A leucine near the C-terminus of Arabidopsis thaliana replication protein A 14 kDa subunit A sits where the binding loops of a designed nanobody converge. Every structure and binding effect described here is a model's prediction, and none is an experimental finding.

Target sequence: MDTSSPSAFVNGALLRRFIGQKVRTVIQVTGSEIGSVVGKSTDDLQIVVRGSSPPSPLTTYLEVIGIAESDNAIRAETWTNFGNTFDTQNYNELCKLANGEFKHLFI

Starting nanobody: QLQLVESGGGLVQAGGSMRLSCAASGTVDLIYMGWHRQAPGKQRELVAKIILGYPLYDDSVKGRFTISRDNTKNTVYLQMNSLKVEDTAVYYCAALYRSSRDVFYWGQGTQVTVSS

This is the structural model for those sequences.
């Protein structure tokens, strides 16, 4: 994980606030094709992640760092397998901390 | 009020491993636990932190160090592998309650010395 590069912690609902900016998110993988991975955000919105060389094999949960291209699409720069279990509700709370009064803990 | 007790430091050869522990007194809602280090003549710098169970690492230790938290004990660990002489520093545990906002609590520090 990269704490030295500016990336905003987002879930699906927050993604639209960061279009054109570097974001960090976790998705539950629901499909993959050459050039893209499709999944659900931790708040159950569809996200398409485009880019080369996702991990093979993918785990169910995948962290992506990349550029937000739209309210549901990210161009990946970094992919990280997070395994087959993940506390999605806790991640939604983490996104609230990161974008609210506790944002200084994430810089 | 909140007290943090570090343990596990000492002397280790380069390439070796070491595990640090930090136990927090009390049963409060700690949203942040982390490790920072200070080498002689340098500023204290982040090593790794865990926020609501989510680990974050400084680039200099990524892939070599692992932070973890025991769900039952308010204890954070730092597993340090592939140690380098540059990792030599005093390592400080830090923690923050949700209710204390931006007031960090710090341990007394534990020395880690990596010999070549």
């Amino acid at each position: 994980m990269d704490t030295s590069s500016p990336s905003a912690f987002v879930n699906g609902a927050l993604l639209r606030r960061f279009i054109g900016q570097k974001v960090r998110t976790v998705i539950q993988v629901t499909g993959s094709e050459i050039g893209s991975v499709v999944g659900k955000s931790t708040d159950d919105l569809q996200i398409v992640v485009r880019g080369s060389s996702p991990p093979s094999p993918l785990t169910t949960y995948l962290e992506v760092i990349g550029i937000a291209e739209s309210d549901n699409a990210i161009r990946a720069e970094t992919w990280t397998n997070f395994g087959n279990t993940f506390d999605t509700q806790n991640y939604n709370e983490l996104c609230k901390l990161a974008n609210g009064e506790f944002k200084h803990l994430f810089i | 009020q909140l007290q943090l007790v570090e343990s596990g430091g000492g002397l280790v050869q380069a390439g070796g491993s070491m595990r640090l522990s930090c136990a927090a007194s009390g049963t409060v809602d700690l949203i942040y636990m982390g490790w920072h280090r200070q080498a002689p003549g340098k500023q204290r710098e982040l090593v790794a932190k865990i926020i609501l169970g989510y680990p974050l690492y400084d680039d200099s230790v990524k892939g070599r160090f692992t932070i973890s938290r025991d769900n039952t004990k308010n204890t954070v660990y730092l597993q340090m592998n592939s140690l380098k002489v540059e990792d030599t520093a005093v390592y400080y545990c830090a923690a923050l309650y949700r209710s204390s906002r931006d007031v960090f609590y710090w341990g007394q520090g534990t020395q880690v010395t990596v010999s070549s």

Numbering runs sequentially along each chain, without an antibody scheme. That leucine, target L105, initially meets binder Y32, I51, L96 and F104, while binder K49 hydrogen-bonds to its backbone. Binder L52 and Y54 lie against the helix carrying target L94. Each trial modifies the parent sequence, meaning the best design so far.

## Trial 1

Q: What follows from Y54F in CDR2, with Y97D and R101P in CDR3?

A: Predicted binding is stronger, and all three substitutions enter the parent sequence. Without its hydroxyl, binder residue 54 loses a hydrogen bond to target E63 and shifts from F9 and F82 toward F86 and N90, keeping Y91 and L94. R101P trades a salt bridge with target E101 for packing against F102 and a backbone hydrogen bond to H104. Binder residue 97 makes no lasting contact either way. Better nonpolar fit may explain the gain, but no substitution is tested alone.

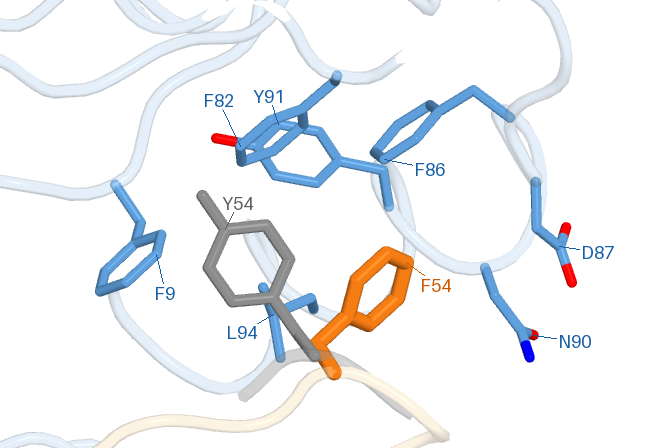
Y54F among target F9, F86, Y91 and L94, with the old side chain gray, the new one orange and target residues blue. Each close-up shows one of several predicted models, with close polar atoms joined by dashes; the text goes by what most predictions agree on, which may be fewer bonds.

## Trial 2

Q: How does the design fare with I31V in CDR1 and L96S and F104I in CDR3?

A: It ranks far lower, so the parent sequence stands. Binder V31 still meets target F102, but S96 only grazes F102 and leaves L105. Binder I104 brushes target L105, where phenylalanine covered both H104 and L105. Binder F54 also loses target F86, while new contacts form at the target's N-terminus. Lost hydrophobic packing may contribute, although the contacts single out no cause.

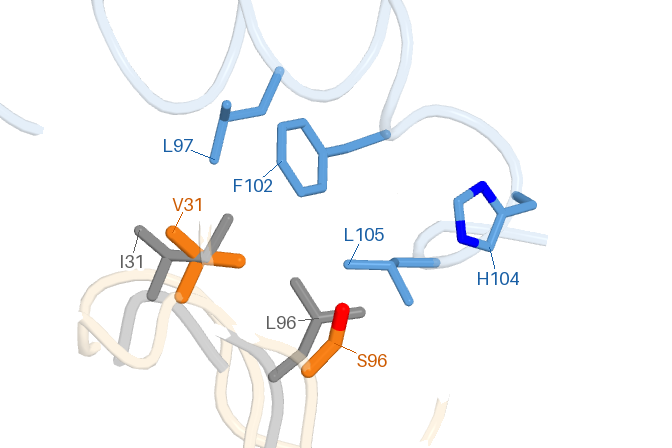
I31V and L96S beside target L97, F102, H104 and L105.

## Trial 3

Q: What is the effect of L56F in CDR2 and D97P in CDR3?

A: Predicted affinity rises slightly, and both are kept. Binder L56 touched target F9, whereas the larger F56 also reaches M1, T3 and F106. Binder F54 and P55 pick up target M1, the latter through a backbone hydrogen bond. Binder P97 skims target F102, which aspartate did not. The ring's broader surface plausibly helps, though the proline may share the credit.

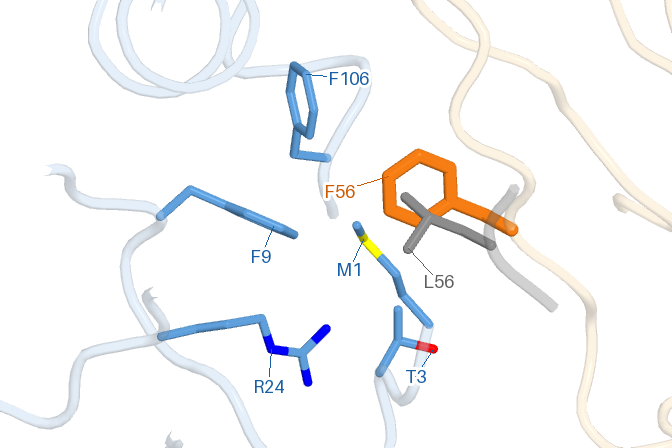
L56F with target M1, T3, F9 and F106.

## Trial 4

Q: What happens with I31Y in CDR1 and Y57D in CDR2?

A: The variant underperforms badly in silico and is dropped. In the parent sequence, binder I31 rests against target F102, and binder Y57 lightly touches target T3. The variant cannot be placed reliably, so its contacts are unknown. Crowding by tyrosine and disturbance of CDR2 by aspartate are both possible.

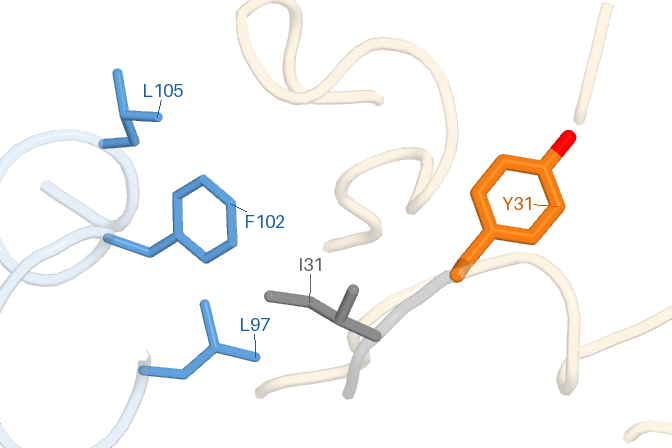
I31Y near target L97, F102 and L105.

## Trial 5

Q: How do K49L in CDR2 and P97W in CDR3 affect the design?

A: Predicted binding is much weaker, and neither is kept. Leucine cannot supply the hydrogen bond from binder K49 to the target L105 backbone, and tryptophan adds bulk where binder P97 just reached target F102. Either could matter, but no dependable bound arrangement emerges to distinguish them.

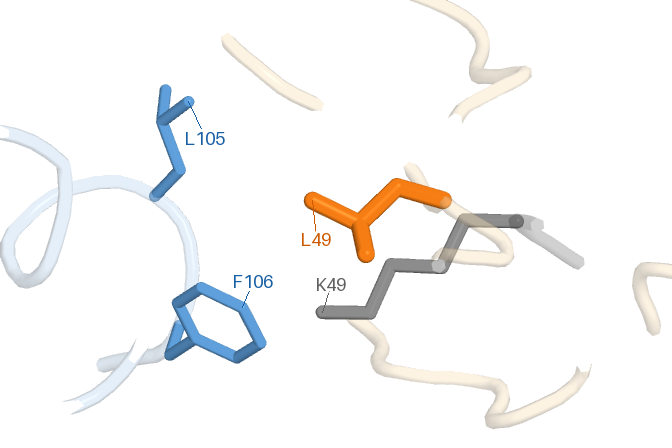
K49L alongside target L105 and F106.

## Trial 6

Q: Where does a design with G53S in CDR2 and L96T in CDR3 rank?

A: It ranks slightly higher and becomes the parent sequence. Binder G53 had no regular partner, while the serine hydrogen-bonds to target D87. Binder T96 only brushes target F102 and L105, which leucine packed against. The new polar contact may outweigh the lighter packing, but the two effects are not separated.

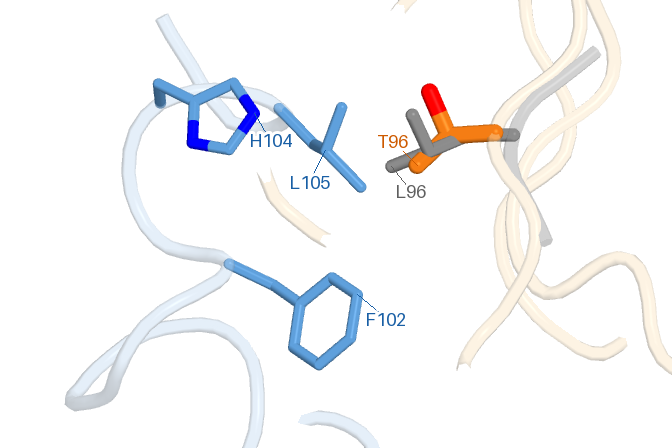
L96T next to target F102, H104 and L105.

## Trial 7

Q: What comes of T96L and F104R, both in CDR3?

A: Predicted affinity is essentially unchanged, and the parent sequence stays. Binder L96 regains packing against target F102, while R104 merely skims target H104 and L105 in place of the ring's firmer contact with L105. Binder K62 gains a salt bridge to target D2. These changes may offset each other, or each may matter little.

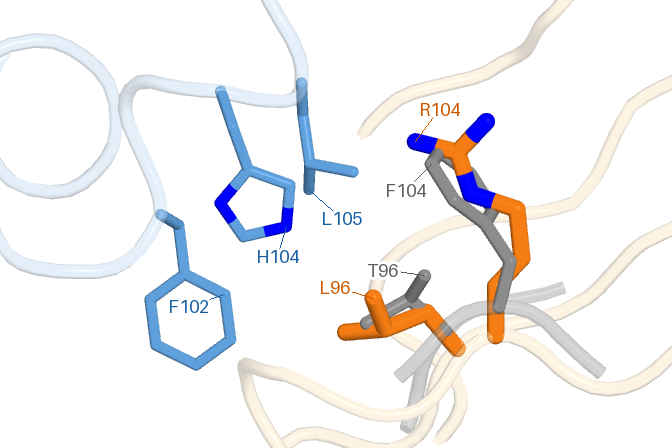
T96L and F104R with target F102, H104 and L105.

## Trial 8

Q: What if CDR3 gains positive charge through P101R and F104K?

A: The design ranks about level and is not adopted. Binder R101 preserves proline's packing against target E101 and F102 and its backbone hydrogen bond to H104, adding a salt bridge to E101. Binder K104 retains little of phenylalanine's contact with target L105. A salt bridge that competes with water often yields little, which could apply here.

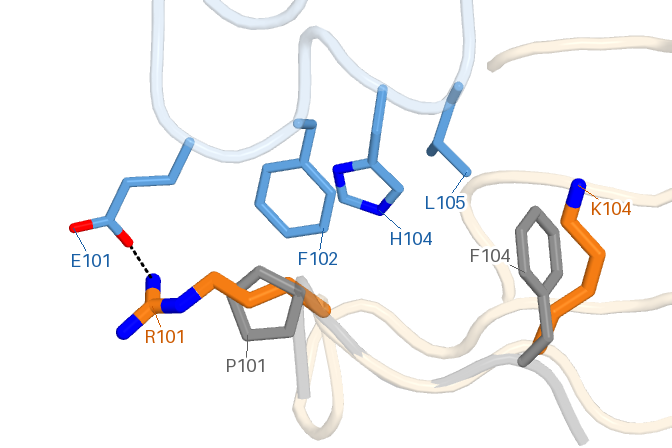
P101R and F104K beside target E101, F102, H104 and L105.

## Trial 9

Q: How do V28S in CDR1, S53G in CDR2 and T96E in CDR3 combine?

A: Predicted binding holds roughly steady, leaving the parent sequence in place. Binder residue 28 has no stable contact in either form. S53G removes the hydrogen bond to target D87, and binder P101 loses its bond to target H104. In exchange, binder E96 packs against target F102 and H104 and hydrogen-bonds to the latter, while binder K49 pairs with target D2. Gains and losses appear to balance.

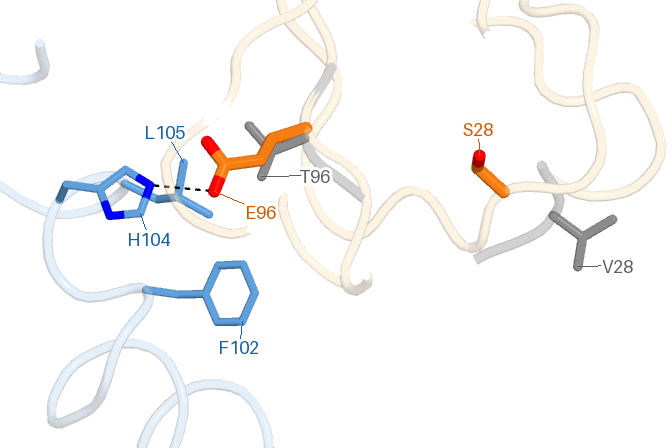
T96E and V28S, shown with target F102, H104 and L105.

## Trial 10

Q: What results from I31L in CDR1 with I51V and L52H in CDR2?

A: Predicted affinity falls sharply, and the set is discarded. In the parent sequence, binder I31 covers target L97, F102 and L105; binder I51 covers target L94, L105 and F106; and binder L52 lies along target N90, E93, L94 and L97. The variant has no trustworthy placement. Reshaping these aliphatic side chains together may spoil their fit to a largely hydrophobic surface.

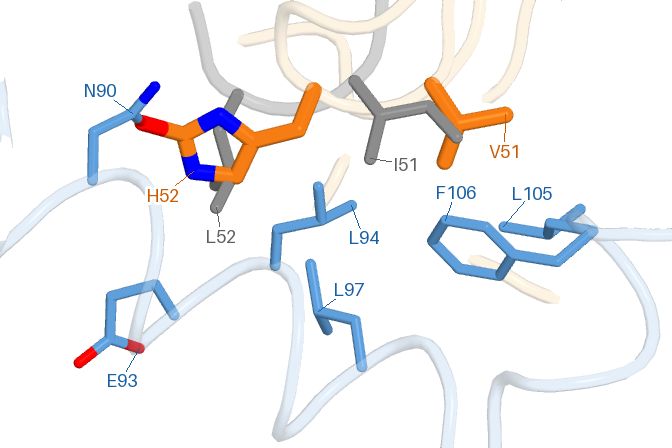
L52H and I51V near target N90, E93, L94, L97, L105 and F106.

## Trial 11

Q: What do the neighboring CDR2 substitutions L52K and S53N do?

A: They are predicted to diminish binding greatly and are not retained. Of leucine's partners on the target helix, binder K52 keeps only L97. Binder N53 grazes target D87 and N90 without serine's hydrogen bond, and binder R98 loses its salt bridge to target E93. A charged, flexible lysine probably fits this surface less well than leucine, although asparagine may contribute.

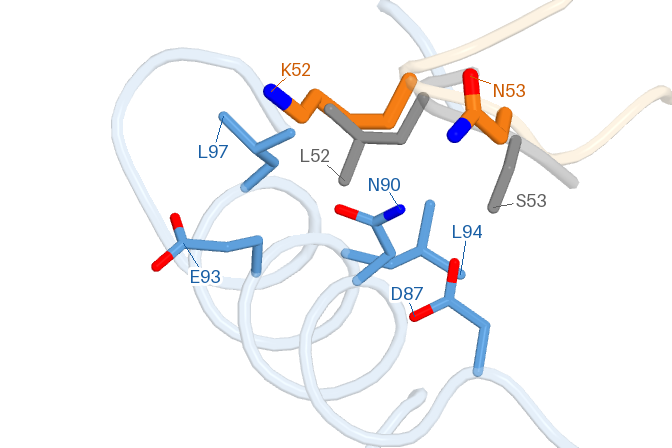
L52K and S53N with target D87, N90, E93, L94 and L97.

## Trial 12

Q: How does the ranking respond to I31V in CDR1 and T96Q in CDR3?

A: It hardly moves, so the parent sequence remains. The shorter binder V31 keeps target L97 and F102 but loses L105. Binder Q96 reaches further than threonine, packing against target F102 and hydrogen-bonding to H104. The salt bridge from binder R98 to target E93 disappears again, suggesting that its loss alone does not explain trial 11.

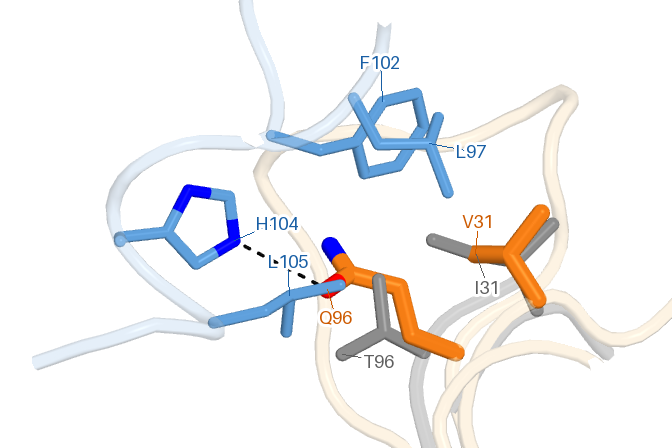
I31V and T96Q alongside target L97, F102, H104 and L105.

## Trial 13

Q: What happens when L52H in CDR2 accompanies D102S in CDR3?

A: Predicted binding is far weaker, and both are rejected. Binder H52 hydrogen-bonds to target N90 and keeps E93 and L97, but loses L94. Nearby, binder I51, S53 and F54 lose target L94, D87 and F86, respectively. Binder residue 102 makes only glancing contact before and after. Histidine unsettling CDR2 is therefore the likelier cause, though it is not isolated.

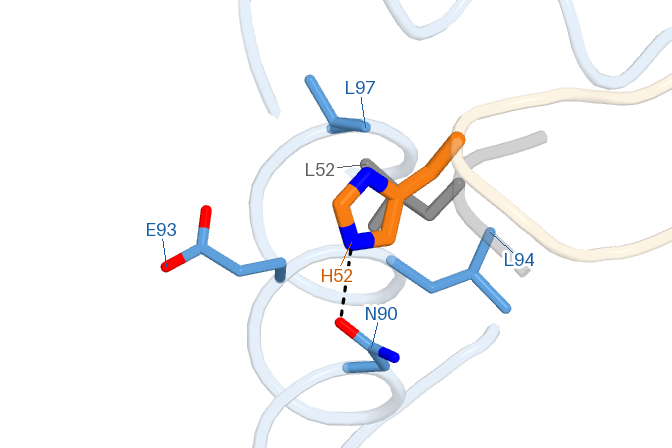
L52H beside target N90, E93, L94 and L97.

## Trial 14

Q: How does the design perform with S53R and F54G in CDR2?

A: It underperforms the parent sequence by a wide margin in silico and is set aside. Binder S53 bonded to target D87, and binder F54 nestled among target F86, D87, N90, Y91 and L94. The variant's position is too uncertain to assign contacts. Glycine presumably leaves the ring's space empty and loosens the loop, while arginine may be too large to replace serine.

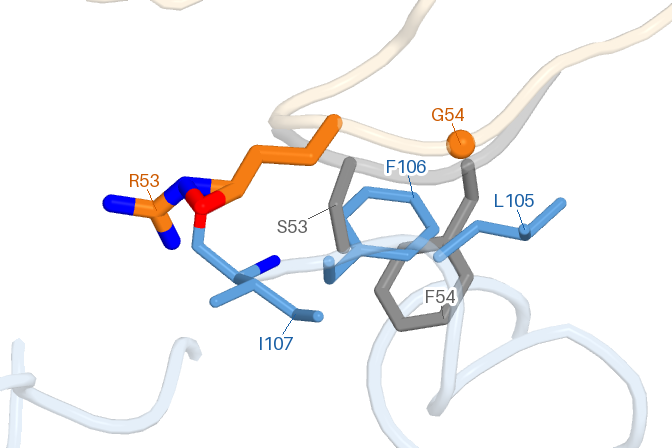
F54G and S53R with target L105, F106 and I107, the old binder overlaid on the new pose.

## Trial 15

Q: What follows from F56L in CDR2 with T96I and S99D in CDR3?

A: Predicted affinity falls steeply, and none is carried forward. Binder residue 56 loses its hold on target F9. Binder I96 packs against target L105 more fully than threonine, binder S53 gains a hydrogen bond to target N90, and binder residue 99 has no steady partner either way. Losing target F9 may hurt, but earlier parent sequences tolerated L56, so the contacts do not fully explain the drop.

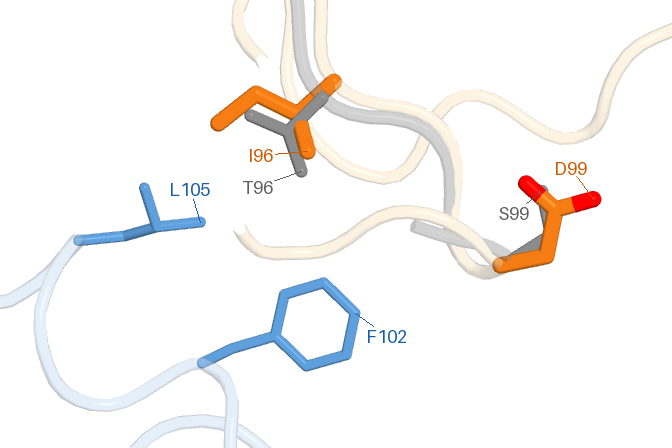
T96I and S99D, shown with target F102 and L105.

## What the target favors

The best design comes from trial 6 and ranks far higher than the start, with a confidently predicted interface. It carries G53S, Y54F, L56F, L96T, Y97P and R101P.

Final sequence: QLQLVESGGGLVQAGGSMRLSCAASGTVDLIYMGWHRQAPGKQRELVAKIILSFPFYDDSVKGRFTISRDNTKNTVYLQMNSLKVEDTAVYYCAATPRSSPDVFYWGQGTQVTVSS

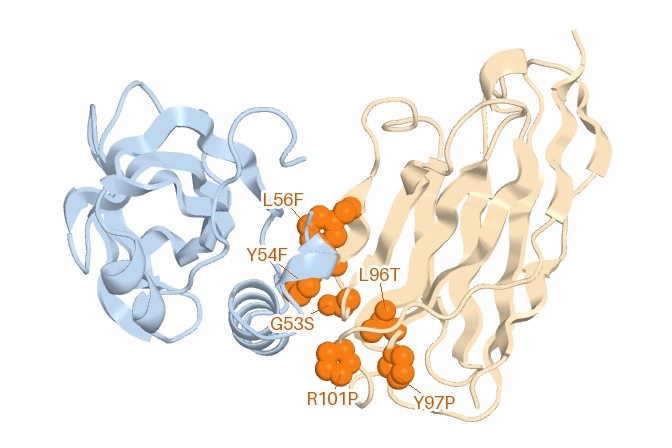
The final complex, with the target pale blue, the binder pale orange and side chains that differ from the start as orange spheres.

The predictions favor a largely hydrophobic CDR2: binder I51 and L52 against target L94, phenylalanine at 54 beside target F86 and Y91, and another at 56 over target F9. Near the target's C-terminus, they favor a branched aliphatic residue at binder 31, lysine at 49 bonding to the backbone of target L105 and I107, and proline or arginine at 101 against target F102.

Serine at binder 53 suits target D87 but appears dispensable, and binder 96 and 104 accept several polar or charged replacements. The predictions argue against histidine or lysine at binder 52, glycine at 54, leucine at 49 and large aromatics at 31 or 97, although each was tried only alongside other substitutions.